The starting design is an antibody Fv modelled against late endosomal/lysosomal adaptor and MAPK and MTOR activator 5 from Attini. Every structure here, and every gain, loss or tie, is computed rather than measured.

Target sequence: MERNLVKTLDDTHDKEGIIGCILADHAGLCLGVKGDASSDSAGLIAAIADLVAKLEPKSGSPIISLQNDNKQCIILRKEPVVGAIYKDISI

Starting design: VH: EVQLVESGGGLVQPGGSLKLSCAASGFTFDNYDMNWVRQAPGKGLEWVARISHVEGIIDTYYADSVKDRFTISRDDSKNTAYLQMNNLKTEDTAVYYCARLSDRGTRAFEYWGQGTLVTVSS VL: QTVVTQEPSLTVSPGGTVTLTCGSSTGAEIKKRHVNWVQQKPGQAPRGLIGSANIRFSGTPARFSGSLLGGKAALTLSGVQPEDEAEYYCLLFHRGLRVFGGGTKLTVL

Numbering runs sequentially along each chain, and antibody residues are marked heavy or light. Heavy CDR1 and CDR3 meet the target's stretch from His13 to Ile18. Heavy CDR2 covers a hydrophobic patch of target Ile18, Ile63, Ile74 and Ile85 and forms salt bridges with target Lys78 and Lys87. The light chain gathers around target Ser90 and Ile91, at the end of the sequence.

## Candidate 1

Q: Heavy Asp30 grazes target Lys15, and heavy Ile57 rests against target Ile63 and Ile74. If heavy D30N and I57V are introduced, what happens to binding?

A: Predicted binding decreases sharply, so the starting design remains the current lead. No reliable pose emerges. Valine may cover the hydrophobic patch less fully, but its effect cannot be separated from the loss of the aspartate's charge.

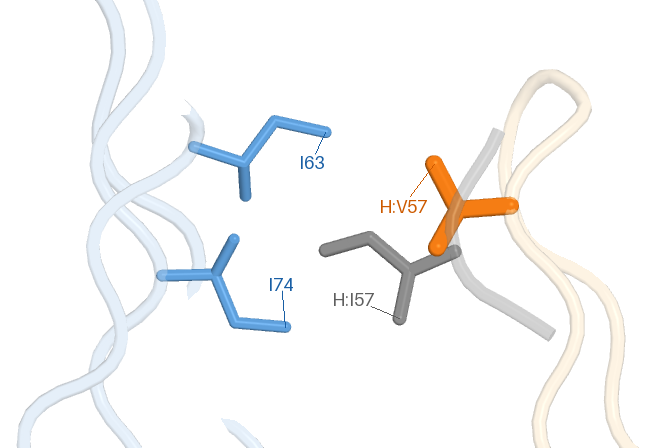
Heavy I57V is overlaid on the earlier pose near target Ile63 and Ile74, with the old side chain gray, the new one orange and target residues blue. Each close-up shows one of several predicted models, with close polar atoms joined by dashes; only those that persist from model to model count as bonds in the text.

## Candidate 2

Q: Neither heavy His53 nor heavy Gly105 keeps a steady contact with the target. What do heavy H53Q and G105K do to affinity?

A: They are predicted to raise it, and both enter the current lead. Heavy Gln53 brushes target Lys15, while heavy Lys105 finds no lasting partner. Heavy Asp30 gains a backbone hydrogen bond to target Lys15, and heavy Glu55 loses its packing against target Ile85. The loops may settle differently, though neither replacement can be credited alone.

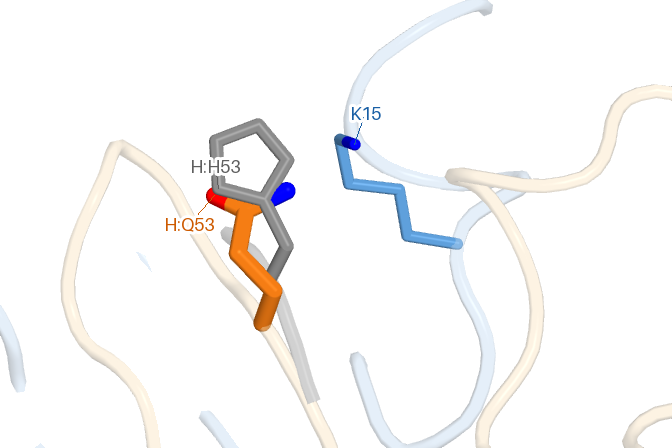
Heavy H53Q is shown beside target Lys15.

## Candidate 3

Q: Heavy Val54 nestles against target Ile18, Ile85 and Lys87, while heavy Arg104 lies against target His13 and hydrogen-bonds to its backbone. What is the expected affinity change for heavy V54A with R104K?

A: None to speak of, and neither is kept. Heavy Lys104 bonds to the backbones of target His13 and Ile18, but heavy Ala54 only skims target Ile18 and Ile85, and heavy Ser52 loses its hydrogen bond to target Lys87. A gain and a loss may be cancelling.

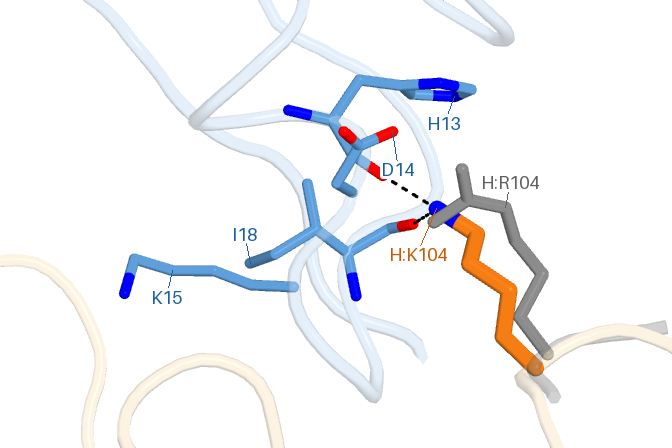
Heavy R104K is shown with target His13, Asp14, Lys15 and Ile18.

## Candidate 4

Q: Heavy Arg50 makes only glancing contact with target Ile91. Which direction does affinity move with heavy R50S?

A: Steeply downward in the prediction, so the arginine stays. The variant has no dependable pose, and so faint a contact does not explain the loss. The arginine might support neighbouring loops or supply useful positive charge near the target's chain end.

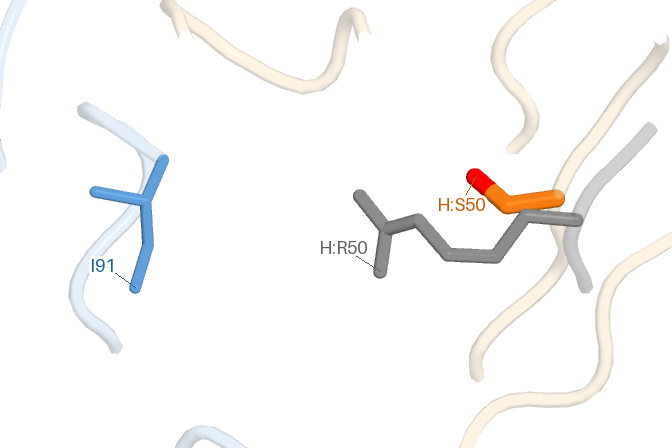
Heavy R50S is shown near target Ile91.

## Candidate 5

Q: Heavy Arg104 still touches target His13 and bonds to its backbone. Heavy R104K alone would impair recognition of the target. True?

A: Not true; predicted recognition improves, and this becomes the current lead. Heavy Lys104 hydrogen-bonds to the backbones of both target His13 and Ile18, and heavy Val54 gains contact with target Lys15. Lysine's compact charged tip probably fits better among the backbone carbonyls. The comparison also suggests that heavy V54A offset this benefit in candidate 3.

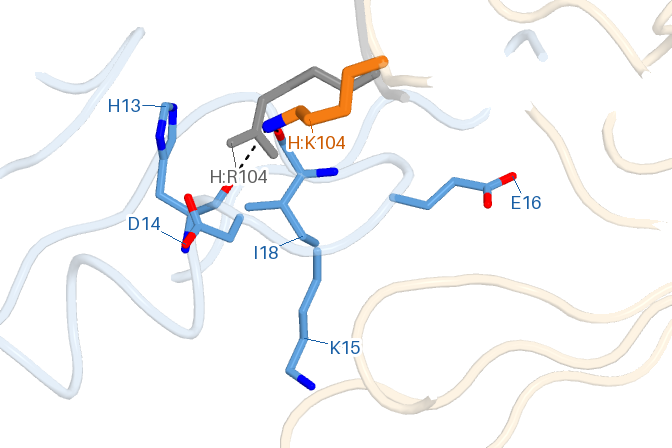
Heavy R104K is shown with target His13, Asp14, Lys15, Glu16 and Ile18.

## Candidate 6

Q: Heavy Asn31 sits against target Asp14 and Lys15 and shares a main-chain hydrogen bond with target Glu16. Suppose heavy N31E goes in: what happens to binding?

A: Modelled binding decreases, and the current lead stands. Heavy Glu31 keeps the main-chain bond but brings negative charge close to target Asp14, making repulsion a likely cause. Its packing against target Lys15 disappears, as does the bond from heavy Ser52 to target Lys87.

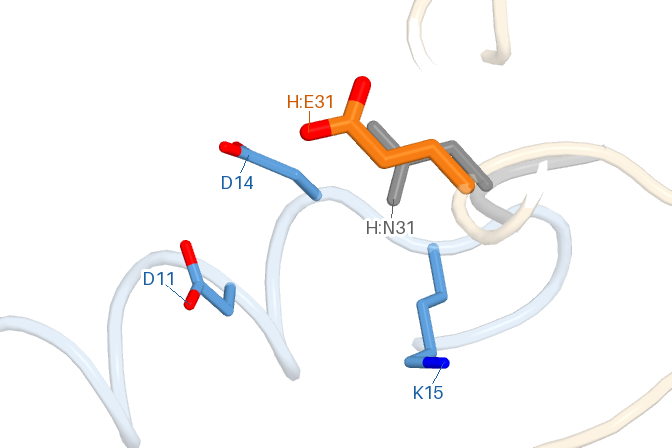
Heavy N31E is shown with target Asp11, Asp14 and Lys15.

## Candidate 7

Q: Heavy Asp33 touches target Glu16 despite their like charges and bonds to it through its own backbone. Heavy Lys104 holds the backbones of target His13 and Ile18. What do heavy D33H and K104Y do to affinity?

A: They reduce the computed affinity and are dropped. Heavy His33 adds a bond to the backbone of target Glu16, but heavy Tyr104 trades the lysine's bonds for packing against target Gly17 and Ile91. Heavy Ser52 also loses its bond to target Lys87, and heavy Val54 slips off target Ile85. These losses may outweigh any relief of repulsion.

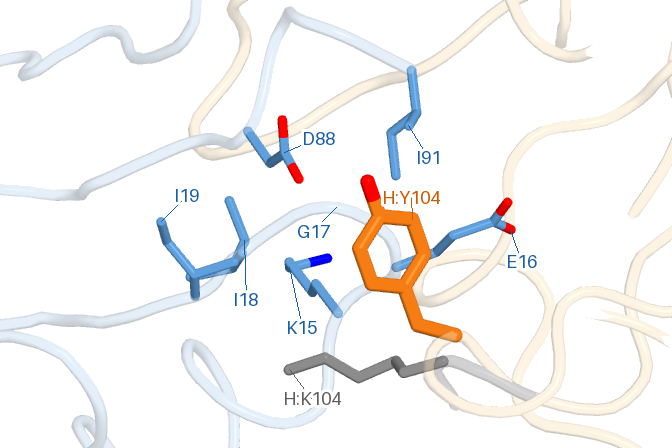
Heavy K104Y is shown among target residues including Glu16, Gly17, Ile18 and Ile91.

## Candidate 8

Q: Heavy Asn31 contacts target Asp14, Lys15 and Glu16, and heavy Val54 contacts target Lys15, Ile18 and Ile85. What affinity change is expected from heavy N31K with V54I?

A: A predicted decrease, leaving the current lead in place. Heavy Lys31 forms a salt bridge with target Asp14, and heavy Ile54 meets target Ile18, Ile85 and Lys87. Neither packs against target Lys15, however, and heavy Asp30 loses its bond to that residue. The new salt bridge apparently cannot make up for the altered fit.

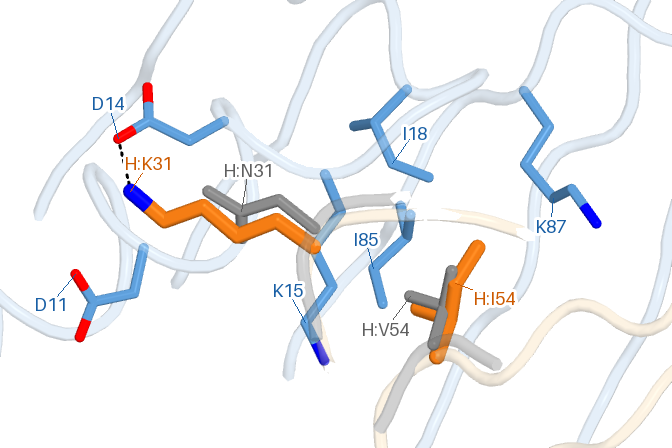
Heavy V54I and N31K are shown with target Asp11, Asp14, Lys15, Ile18, Ile85 and Lys87.

## Candidate 9

Q: Heavy Asp33 lies against target Glu16, and light His34 against target Ser90 and Ile91. Which way does affinity move with heavy D33R and light H34L?

A: Far downward, as modelled, so neither is retained. Heavy Arg33 stays on target Glu16 and, along with heavy Arg50, gains a bond to the backbone of target Ile91. Light Leu34 no longer meets target Ser90, and the bonds from light Gly96 to target Ile91 and heavy Ser52 to target Lys87 vanish. The pair may disturb how the target's tail is seated.

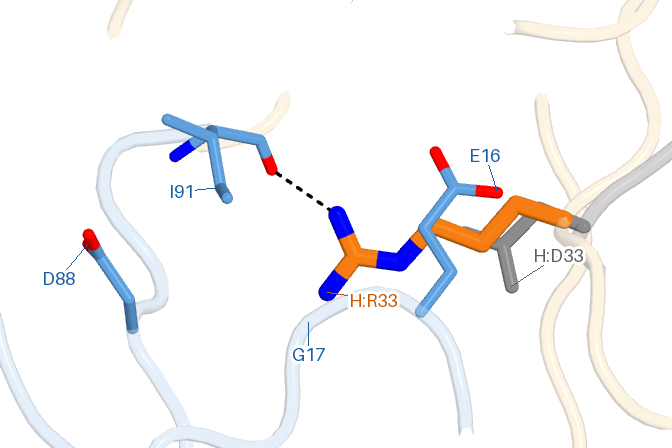
Heavy D33R is shown with target Glu16, Gly17, Asp88 and Ile91.

## Candidate 10

Q: Heavy Val54 touches target Lys15, Ile18 and Ile85, and light Arg98 hydrogen-bonds to the backbone of target Ile91. Heavy V54E with light R98W would impair recognition. True?

A: True; predicted recognition is severely impaired, and both are discarded. Without a trustworthy pose, the new contacts are unknown. Placing a charge against isoleucines could be costly, as could replacing the arginine with a bulky ring.

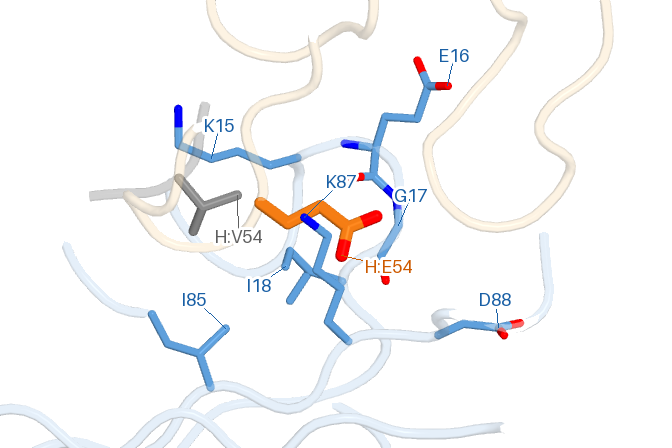
Heavy V54E is overlaid on the earlier pose among target residues including Lys15, Ile18, Ile85 and Lys87.

## Candidate 11

Q: Heavy Lys104 bonds to the backbones of target His13 and Ile18, and light Gly96 shares a main-chain bond with target Ile91. What happens to binding on introducing heavy K104D and light G96F?

A: Computed binding decreases greatly, and the current lead holds. No convincing pose is found. Aspartate cannot donate the lysine's hydrogen bonds, and phenylalanine may crowd or reshape the light-chain loop, so either could be responsible.

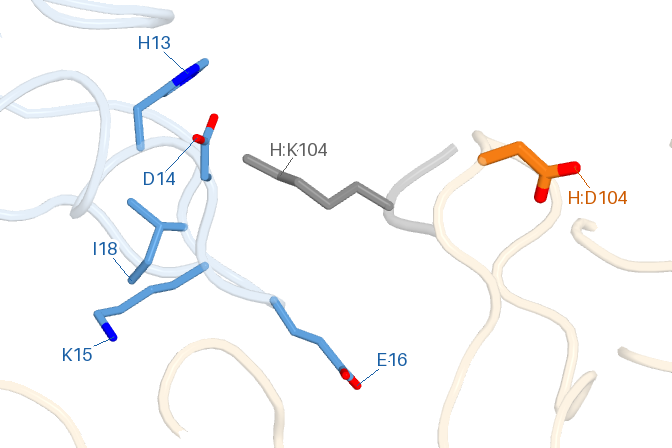
Heavy K104D is overlaid on the earlier pose with target His13, Asp14, Lys15, Glu16 and Ile18.

## Candidate 12

Q: Heavy Ser52 hydrogen-bonds to target Lys87, and light Lys32 just reaches target Asn70. What do heavy S52Y and light K32Y do to affinity?

A: They are predicted to reduce it greatly and are set aside. Heavy Tyr52 bonds to the backbone of target Glu16, while light Tyr32 has no stable contact. Heavy Asn31 and Asp33 lose their backbone bonds to target Glu16, and the former also leaves target Lys15. The large ring at heavy position 52 plausibly pushes this target loop away from heavy CDR1.

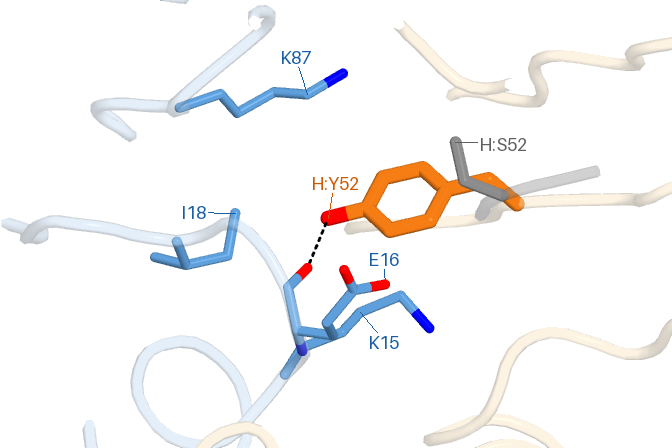
Heavy S52Y is shown with target Lys15, Glu16, Ile18 and Lys87.

## Candidate 13

Q: Heavy Asn31 leans on target Asp14 and Lys15 and pairs with the main chain of target Glu16. What is the expected affinity change for heavy N31K alone?

A: Essentially none, so it is not adopted. Heavy Lys31 keeps the contacts with target Asp14 and Glu16 but forms no salt bridge, and heavy Asp30 again loses its bond to target Lys15. Since lysine alone is tolerated, the decline in candidate 8 probably involves heavy V54I, by itself or in combination.

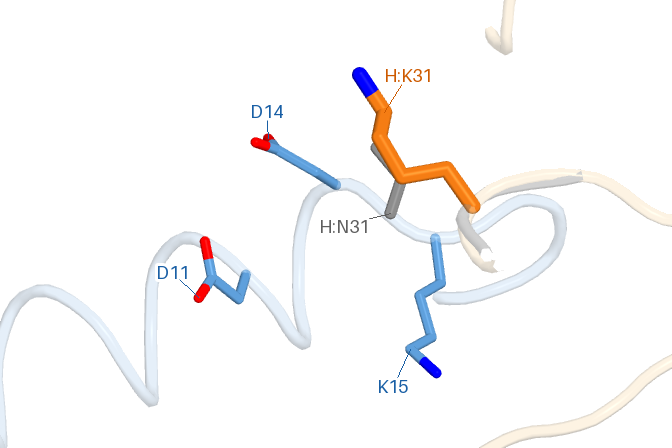
Heavy N31K is shown with target Asp11, Asp14 and Lys15.

## Candidate 14

Q: The backbone of heavy Asp30 bonds to target Lys15, and light Phe93 presses against target Ile91. Where does affinity go with heavy D30E and light F93R?

A: Sharply downward in the prediction, and neither carries forward. Heavy Glu30 merely grazes target Lys15, as light Arg93 does target Glu16 and Ile91. Heavy Val54 gains target Ile74, but heavy Leu101, heavy Arg107 and light His34 lose packing against target Glu16, Ile91 and Ser90, respectively. Swapping the aromatic ring for a charge may disrupt the pocket around the tail, though that replacement is not tested alone.

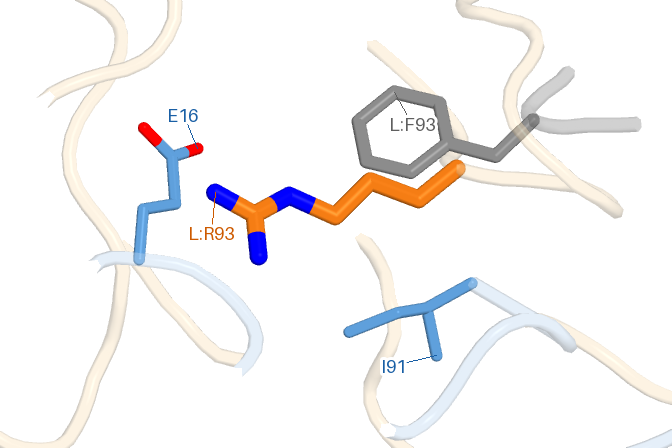
Light F93R is shown with target Glu16 and Ile91.

## Candidate 15

Q: Heavy Arg107 rests against target Ile91. Heavy R107L would impair recognition. True?

A: Not true; modelled recognition stays steady, and the current lead is unchanged. Heavy Leu107 packs against the same residue, and heavy Arg50 gains a bond to that residue's backbone. Nonpolar contact appears to matter more than charge at heavy position 107.

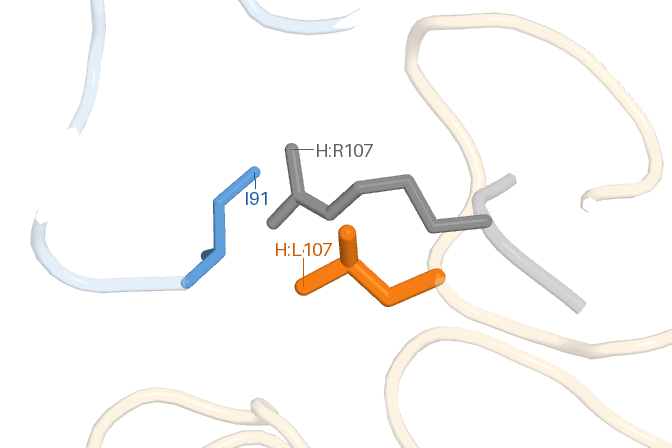
Heavy R107L is shown beside target Ile91.

## Candidate 16

Q: Heavy Ser52 makes a hydrogen bond with target Lys87. If heavy S52E is introduced, what happens to binding?

A: Predicted binding decreases steeply, so the serine stays. Heavy Glu52 forms a salt bridge with target Lys87, and the contacts therefore do not explain the loss. Taken with the tyrosine variant, the result suggests that this site has room only for a small side chain.

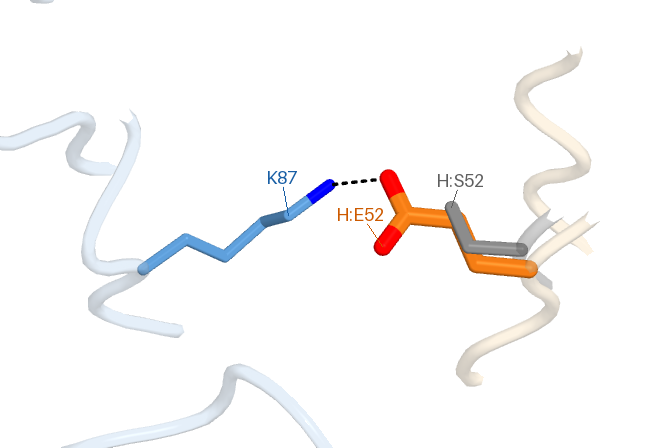
Heavy S52E is shown beside target Lys87.

## Candidate 17

Q: Heavy Asn31 touches target Asp14, Lys15 and Glu16, whereas light Phe57 has no persistent target contact. What do heavy N31Y and light F57A do to affinity?

A: They raise the computed affinity, and both join the current lead. Heavy Tyr31 preserves the asparagine's contacts and extends to target Asp11, adding packing and a hydrogen bond. Light Ala57 makes no steady contact. The tyrosine's reach along the target helix is a plausible explanation, but no candidate separates the two replacements.

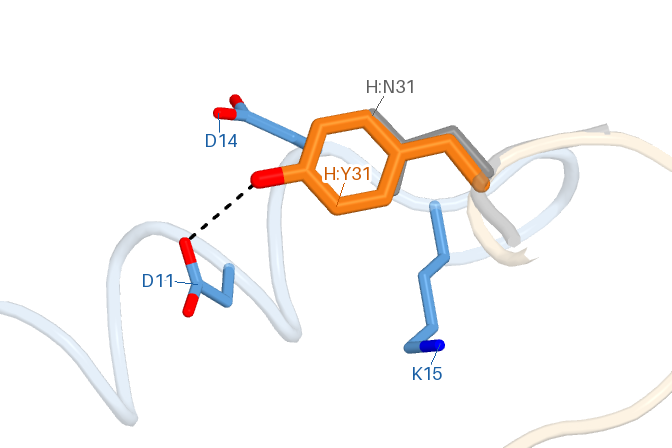
Heavy N31Y is shown with target Asp11, Asp14 and Lys15.

## The resulting design

Candidate 17 ranks best overall, with predicted binding far better than that of the start. It carries heavy N31Y, H53Q, R104K and G105K, plus light F57A.

Final design: VH: EVQLVESGGGLVQPGGSLKLSCAASGFTFDYYDMNWVRQAPGKGLEWVARISQVEGIIDTYYADSVKDRFTISRDDSKNTAYLQMNNLKTEDTAVYYCARLSDKKTRAFEYWGQGTLVTVSS VL: QTVVTQEPSLTVSPGGTVTLTCGSSTGAEIKKRHVNWVQQKPGQAPRGLIGSANIRASGTPARFSGSLLGGKAALTLSGVQPEDEAEYYCLLFHRGLRVFGGGTKLTVL

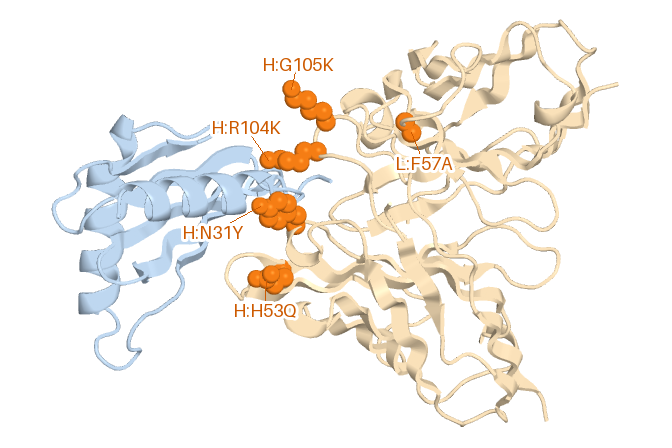
The whole final complex is shown with the target pale blue, the binder pale orange and side chains that differ from the start as orange spheres.

## What the target wants

Along target Asp11 to Ile18, the predictions favor backbone hydrogen bonds from heavy positions 30, 31 and 33, with lysine at heavy 104 reaching the target's main chain. The best design has tyrosine at heavy 31, where lysine is tolerated and glutamate is disfavored.

At the isoleucine patch, they favor keeping hydrophobic heavy Val54 and Ile57, with a small serine at heavy 52. Beside them, acidic heavy Glu55 and Asp59 pair with target Lys78 and Lys87.

Around target Ser90 and Ile91, the favored arrangement combines packing from light His34, light Phe93 and arginine or leucine at heavy 107 with hydrogen bonds from light Arg95, Gly96 and Arg98. Heavy Arg50 is worth keeping despite its scant contact.

The predictions argue against enlarging heavy 52 and, less certainly because the replacements came in pairs, against resizing or charging heavy 54, putting tyrosine or aspartate at heavy 104, or disturbing the light-chain pocket around the tail. An added salt bridge is no assurance of stronger predicted binding.